# Minibinder designs against a T5 Orf172 DNA-binding domain-containing protein

The target was the bacteriophage T5 Orf172 DNA-binding domain-containing protein from an unclassified Methylobacterium.

Target sequence: MSIGSTPDAGITRERRPTHVYLIARRVGVAMHAPVRIGVTDDISGEMATIQACCPFEATLIHAVRFPDGLVVANLLQGKFADHHLLRALGRGWYDMAPAEALTGLLAQLDAILALNGVSDEERLTVLNFLDAGSDAQEALRFLTSYVGADR

Starting binder sequence: MREVIMVKYQYHKEFYELALAVLAKIEAEEKAKGSSPRIRRRRANMQNVIRNLEGKMRRRERKLAALQ

Predicted structure:
Amino acid sequence: MSIGSTPDAGITRERRPTHVYLIARRVGVAMHAPVRIGVTDDISGEMATIQACCPFEATLIHAVRFPDGLVVANLLQGKFADHHLLRALGRGWYDMAPAEALTGLLAQLDAILALNGVSDEERLTVLNFLDAGSDAQEALRFLTSYVGADR
Amino acid sequence: MREVIMVKYQYHKEFYELALAVLAKIEAEEKAKGSSPRIRRRRANMQNVIRNLEGKMRRRERKLAALQ
Repeated sequence: MSIGSTPDAGITRERRPTHVYLIARRVGVAMHAPVRIGVTDDISGEMATIQACCPFEATLIHAVRFPDGLVVANLLQGKFADHHLLRALGRGWYDMAPAEALTGLLAQLDAILALNGVSDEERLTVLNFLDAGSDAQEALRFLTSYVGADR
Repeated sequence: MREVIMVKYQYHKEFYELALAVLAKIEAEEKAKGSSPRIRRRRANMQNVIRNLEGKMRRRERKLAALQ
């Protein structure tokens, strides 16, 4: 299928990889609510910006580069909308346990791959590349080569 | 912290079990249709996926043990 990765100013509608992340409040060695859900192309810079404006110590739960991270983040934010702490902490913060938010993120990533019609073999291959720190674009190119060669 | 590690562990364990099933299907296909360069490549790739998942699960098991 089409998994193009050409950066362009509007000629193609390819999805750009970005980090979808979860950040929690840190208390000693523990993580607690609230959780922040967002996207960034620079995790380190994002963490520094968030910490500068945050009244508690912030820590990263998880981050993953994914071809359509904004869509993933938007879906999670909608799913968790009843927990939104908009008034208290501003946009992107949710009254949720870190483990619950992480479970939701991982389930959402898997659901998106399943909706794109990939087989279990293909899904495992893509997730393995993403977990190994490979670029999401490289994982998708590998998948296309892997599948396309076997007609 | 322990709860987050448990979520990651269970996630990788579920994929590990799926990968074993996928490998078994590739091996059955190889027996039924004969070996080919593509089937061998698919088998090798899935074996590599399994090894990586085993490593991740062991790392998480060590982290969980250290938190007790």

Every structure and every effect on binding reported here came from computation, not from experiment.

## 1. Y11K+R38Y+R42N+N52Y

In the Y11K+R38Y+R42N+N52Y variant, the predicted interaction with the target was greatly weakened. In the starting binder, Y11 on helix 1 lay against target L106. On helix 2, R38 and R42 formed salt bridges with target D150 and E121, and N52 hydrogen-bonded to target N128. The variant could not be placed reliably on the target, so its contacts were unknown and no single mutation could be blamed. The starting binder remained the parent sequence.

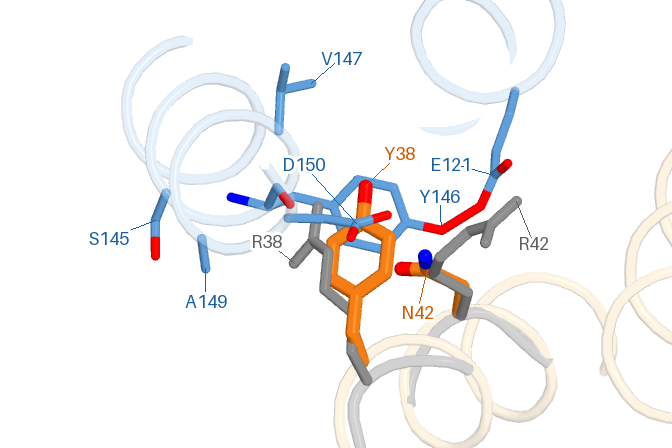
R38Y+R42N laid onto the earlier pose near target E121, Y146 and D150, with old side chains in gray, new ones in orange and target residues in blue. Throughout, dashed lines are the polar contacts of just the one model drawn; the discussion ignores those that don't recur across predictions.

## 2. K56Y

The modelled interaction made by the K56Y variant gained strength over the parent sequence. Binder K56, on helix 2, had rested against target D131. The tyrosine kept that contact and added a hydrogen bond to the D131 backbone. A rigid ring may have suited this spot better than a flexible lysine, despite the lost positive charge. K56Y was carried forward.

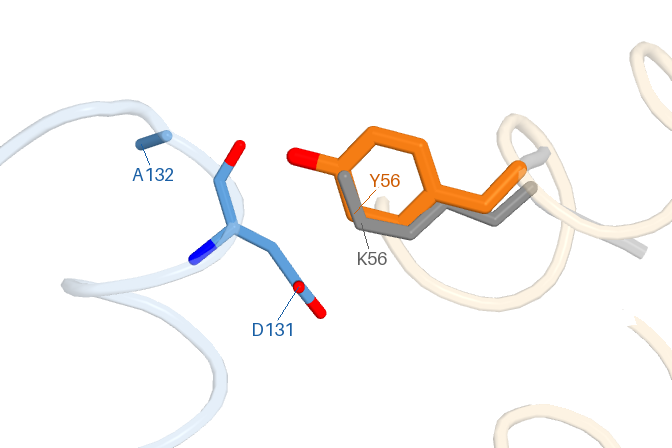
K56Y beside target D131 and A132.

## 3. F15Q+L18K

Were the binder to take on F15Q+L18K, the predicted result would be an improvement in binding. On helix 1, F15 had touched target R123, L124 and L127, and L18 had touched target D120 and L124. Both new side chains stayed on L124, and Q15 also reached L127. Elsewhere, binder R41 gained a hydrogen bond to the backbone of target Y146, while some packing on target E121 disappeared.

Long side chains with polar tips may have suited leucines bordered by charged residues, although neither mutation was tested alone. Both joined the parent sequence.

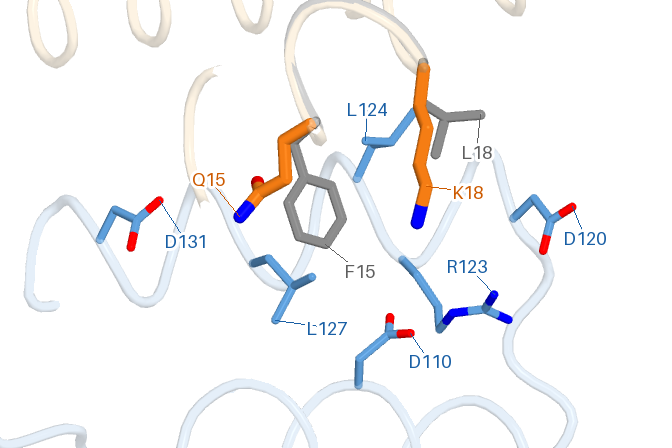
F15Q+L18K near target D120, R123, L124 and L127.

## 4. E3N+Q15Y

In the E3N+Q15Y variant, the computed interaction was much weaker. Binder position 3, early in helix 1, only grazed target A99 before and after. Y15 kept the glutamine's contacts with target L124 and L127 and added a hydrogen bond to target D110. However, binder K18 now lay near the like charge of target R123, and binder R41 lost its hold on target Y146. The bulky ring may have shifted the fit, though E3N could not be excluded as a cause. Neither mutation was kept.

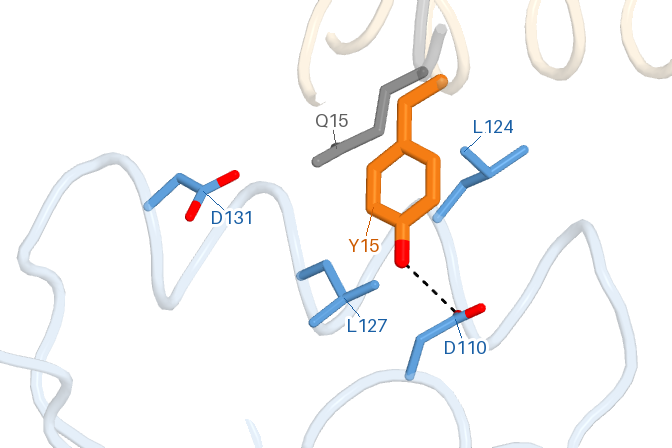
Q15Y among target D110, L124 and L127.

## 5. A19N

The predicted interaction made by the A19N variant lost a great deal of strength against the parent sequence. Binder A19, on helix 1, had only brushed target L124. The variant gave no dependable placement, so contacts could not explain the result. One possibility was that a larger, polar side chain did not fit the space that held the methyl group. Alanine stayed.

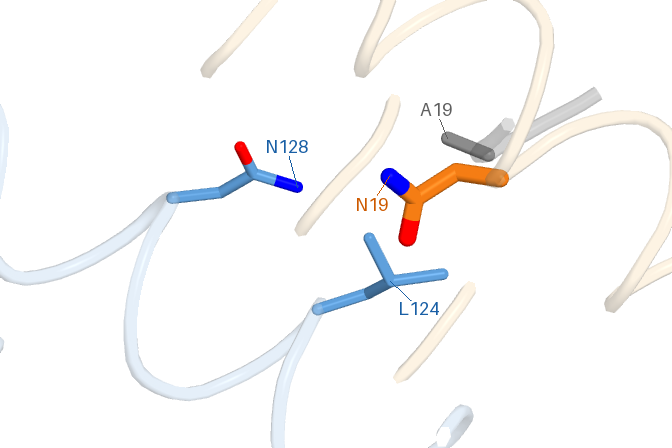
A19N near target L124 and N128.

## 6. L53N

Were the binder to take on L53N, essentially no change in binding would be expected. L53, on helix 2, had no consistent target contact, and asparagine only skimmed target N128 and D131. Binder R42 and M46 gained packing on target E121, while binder H12 lost its hydrogen bond to target D131. Such shifts may have offset each other. The parent sequence was unchanged.

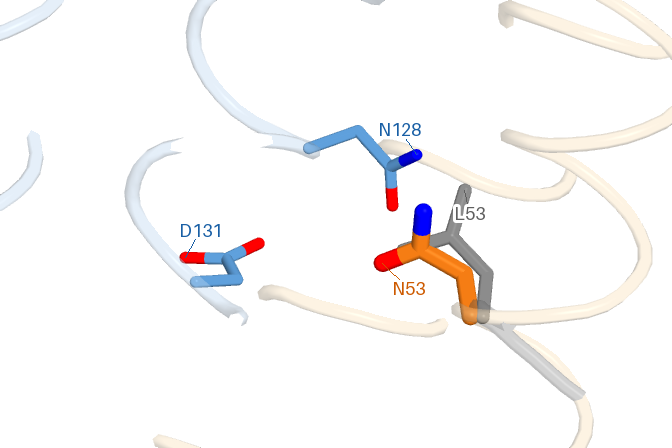
L53N beside target N128 and D131.

## 7. R38Q+N45D

In the R38Q+N45D variant, the modelled interaction was sharply weakened. On helix 2, R38 had hydrogen-bonded to the backbone of target V147, whereas glutamine made no lasting contact. Binder N45 had hydrogen-bonded to target T125 and leaned on target F142, whereas aspartate only grazed target F142 and Y146. The bond from binder R41 to Y146 also disappeared. Aspartate lacks the donor group of an amide, and its charge was probably unwelcome beside aromatic rings, but the two mutations were not separated. Both were dropped.

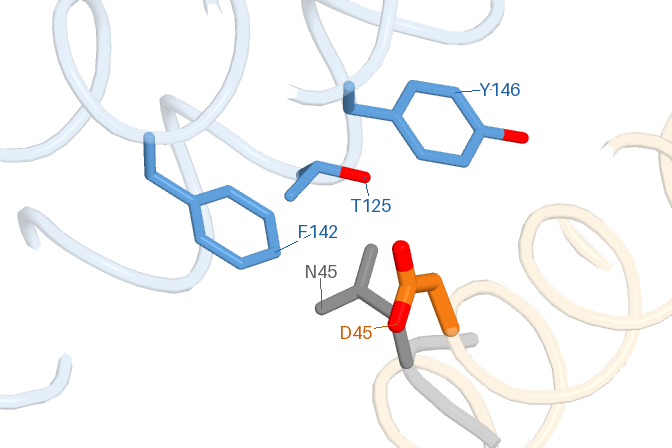
N45D near target T125, F142 and Y146.

## 8. K8Y+Q10E+Y11H+L53N

The interaction made by the K8Y+Q10E+Y11H+L53N variant was predicted to gain strength over the parent sequence. On helix 1, Y8 retained the lysine's hydrogen bond to the backbone of target I61 and its packing with target H62 and L102, and added a hydrogen bond to H62. Binder H11 lay on target L106, as tyrosine had, and hydrogen-bonded to target D131, while binder H12 lost its own bond to that residue.

Binder position 10 had no persistent target contact as either residue, and N53 again only skimmed the surface. The new bonds at positions 8 and 11 were thus plausible contributors, though this design isolated neither. All four mutations were carried forward.

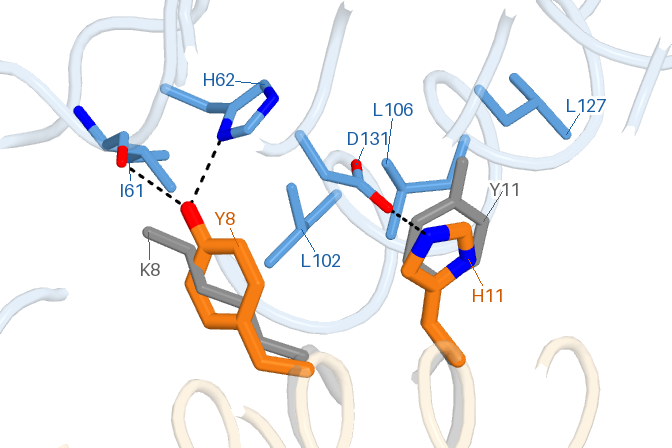
K8Y+Y11H with target I61, H62, L102, L106 and D131.

## 9. Q15K

Were the binder to take on Q15K, the predicted result would be weaker binding. In the parent sequence Q15 touched target L124, and lysine reached target L127 as well. Across the interface, binder R38 gained a salt bridge with target D150, but binder R41 and N45 lost their hydrogen bonds to target Y146 and T125. The local contacts did not explain the loss, although another positive charge near binder K18 and target R123 may have been unfavorable. Glutamine was retained.

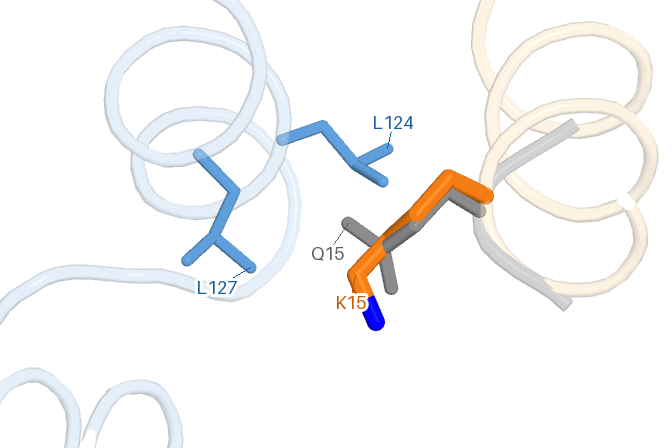
Q15K against target L124 and L127.

## 10. V7L+N52K

In the V7L+N52K variant, the computed interaction was greatly weakened. V7, on helix 1, had nestled among target A99, L102 and T103. Leucine lost T103, and nearby binder V4 came away from target P98. On helix 2, K52 still touched target N128 but lacked the hydrogen bond that asparagine had made. Either longer side chain may have overshot a site suited to a shorter one. The pair was discarded.

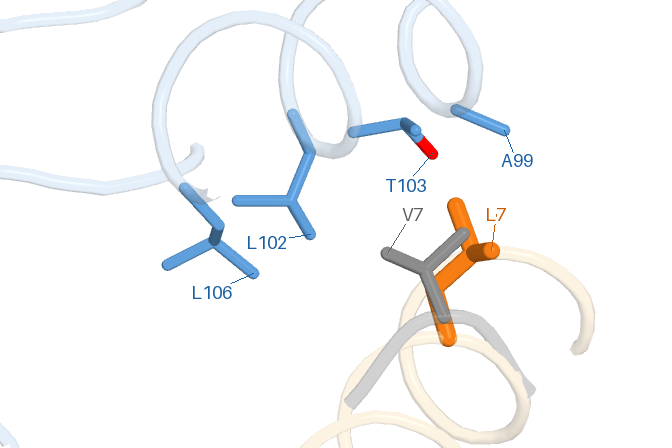
V7L among target A99, L102, T103 and L106.

## 11. K18Y+R41I

The modelled interaction made by the K18Y+R41I variant fell far below that of the parent sequence. Binder Y18 stayed on target L124 and added a hydrogen bond to target D120. On helix 2, isoleucine gave up both the packing and the backbone hydrogen bond that R41 had made with target Y146, and binder N45 lost target T125 and F142. Because isoleucine is short and has no side-chain donor, R41I seemed the likelier cause, but it was not tested alone. Neither mutation was adopted.

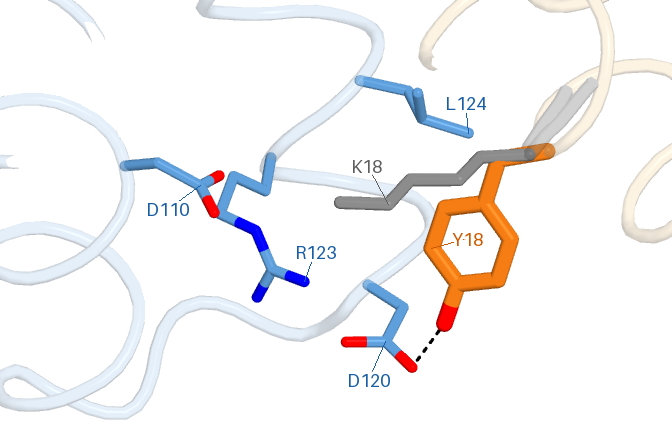
K18Y near target D120, R123 and L124.

## 12. A19H

Were the binder to take on A19H, a large loss of binding would be expected. Histidine pressed on target L124, which alanine had scarcely reached, while binder Q15 lost its contact with the same leucine. Together with A19N, this suggested that position 19 had little tolerance for added bulk or polarity. The parent sequence kept A19.

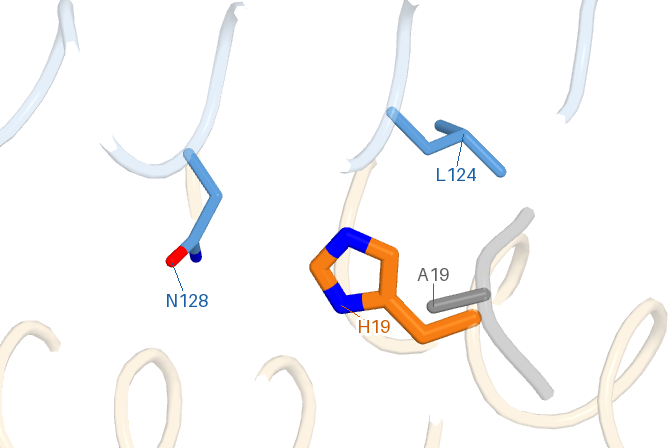
A19H beside target L124 and N128.

## 13. H11Y

In the H11Y variant, the predicted interaction was essentially preserved. The restored tyrosine covered target L106 but lacked the histidine's hydrogen bond to target D131, while binder Y56 regained its bond to the D131 backbone. Binder R41 and N45 lost their hydrogen bonds, so those losses did not always mean weaker predicted binding. Either ring appeared to serve at position 11, which pointed indirectly to K8Y as the source of the gain in design 8. H11 stayed.

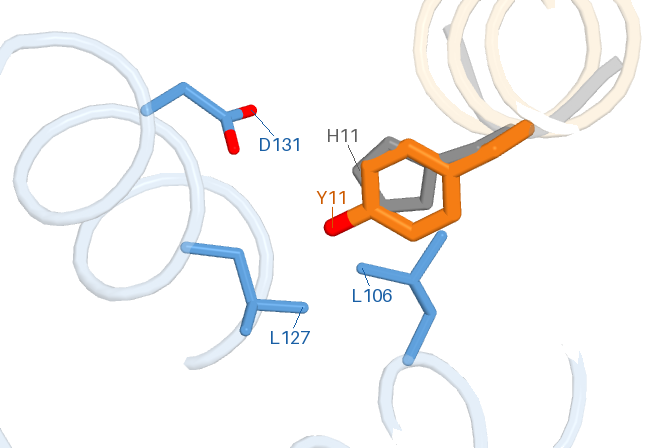
H11Y with target L106, L127 and D131.

## 14. R42G

The computed interaction made by the R42G variant lost strength against the parent sequence. Binder R42 had formed a salt bridge with target E121 and lain against target V147. Glycine made only glancing contact with target E121 and Y146, and binder N45 lost its hydrogen bond to target T125. The missing charge pair and packing probably mattered, and glycine may also have loosened helix 2. Arginine was kept.

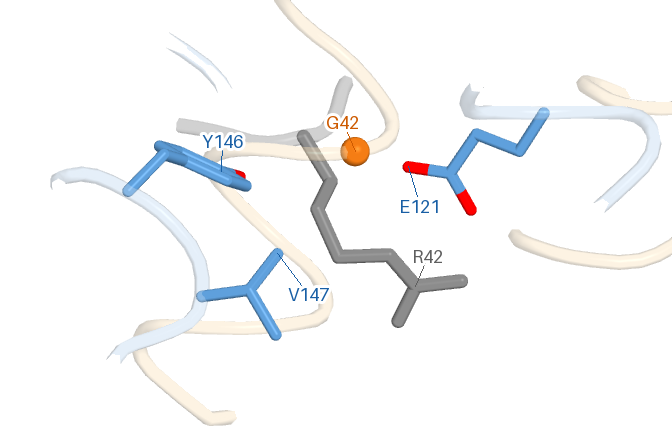
R42G near target E121, Y146 and V147.

## 15. K18H+Y56F

Were the binder to take on K18H+Y56F, predicted binding would stay about the same. H18 kept the contact with target L124 and added a hydrogen bond to target D120. F56 lay on target D131, as tyrosine had, and also reached target A132. Unless the two effects cancelled, the ring at position 56 mattered more than its hydroxyl, and the bond to D120 added little. The parent sequence was unchanged.

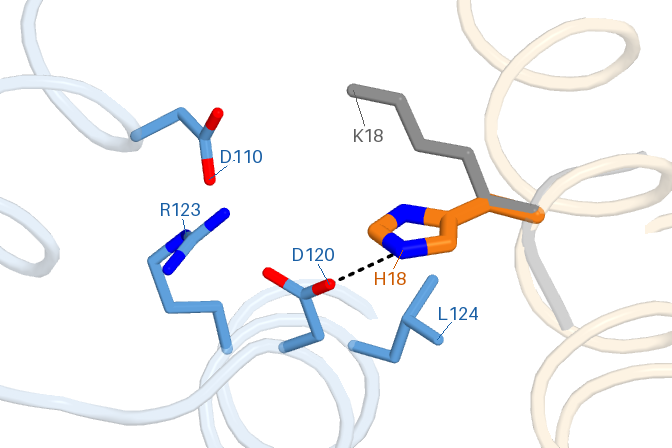
K18H near target D120, R123 and L124.

## 16. K18M+N45P

In the K18M+N45P variant, the modelled interaction was severely weakened. Methionine touched target L124, as lysine had. Proline stayed against target F142 but lost the asparagine's hydrogen bond to target T125 and its contact with target V147. Proline also lacks the backbone NH that a helix relies on, so distortion of helix 2 was a likely explanation, though K18M may have contributed. Both were rejected.

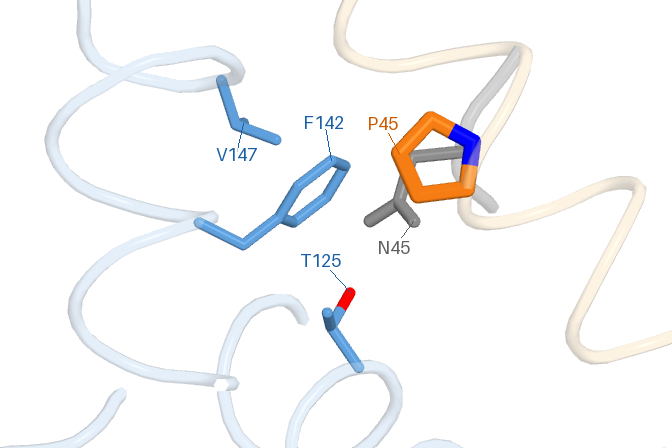
N45P among target T125, F142 and V147.

## 17. R38K

The predicted interaction made by the R38K variant roughly kept the strength of the parent sequence. Binder R38 had rested on D150 in a target loop, whereas lysine only brushed target V147 and G148. The D150 contact therefore seemed dispensable, at least while the positive charge remained. The mutation was not carried forward.

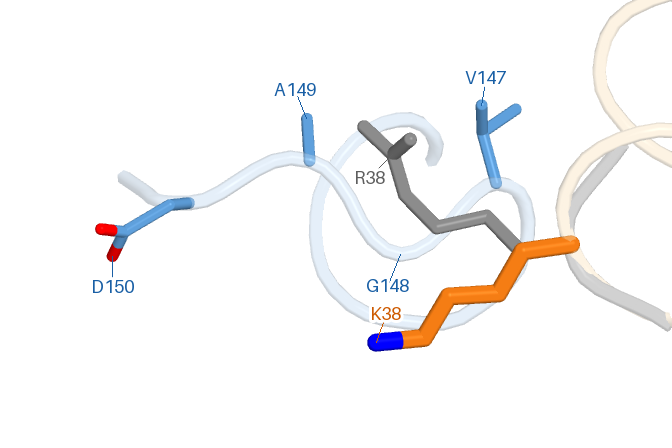
R38K beside target V147, G148, A149 and D150.

## The resulting binder

The best design overall was design 8, which was predicted to bind far better than the starting binder and had a confidently modelled interface. It differed from the start by K8Y+Q10E+Y11H+F15Q+L18K+L53N+K56Y.

Final binder sequence: MREVIMVYYEHHKEQYEKALAVLAKIEAEEKAKGSSPRIRRRRANMQNVIRNNEGYMRRRERKLAALQ

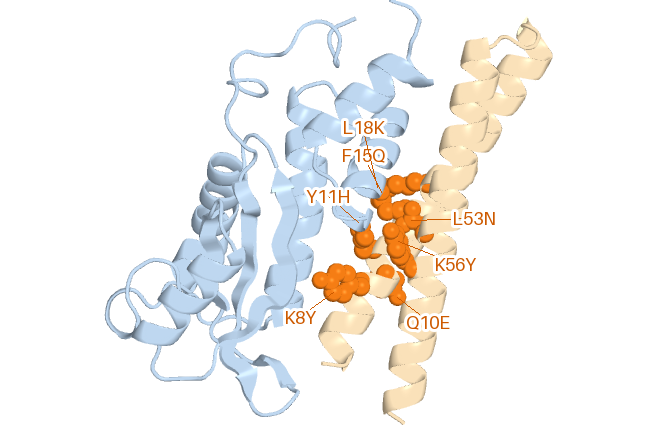
The whole final complex, with the target in pale blue, the binder in pale orange and the side chains that differ from the start as orange spheres.

## What the predictions favored

On binder helix 1, the predictions favored a compact valine at position 7 against target A99, L102 and T103, and a tyrosine at position 8 that both packed and hydrogen-bonded around target I61, H62 and L102. Histidine or tyrosine served at position 11, over target L106. Around target L124, the favored binder combination was a neutral glutamine at 15, a polar residue such as lysine or perhaps histidine at 18, and a small alanine at 19.

On helix 2, they favored arginines at 41 and 42 for the backbone of target Y146 and the charge of target E121, asparagines at 45 and 52 for hydrogen bonds to target T125 and N128, and an aromatic ring at 56 against target D131. Position 38 accepted arginine or lysine. The evidence for binder positions 7, 8, 18, 41, 45 and 52 came only from combined mutations and was less certain.

The clearest things to avoid were larger polar side chains at binder position 19, lysine at 15 and glycine at 42. Designs containing tyrosine at 15, isoleucine at 41, aspartate or proline at 45, or longer residues at 7 and 52 also had much weaker predicted binding. An added contact was not enough by itself, and the predictions favored side chains whose size and charge suited the surrounding interface.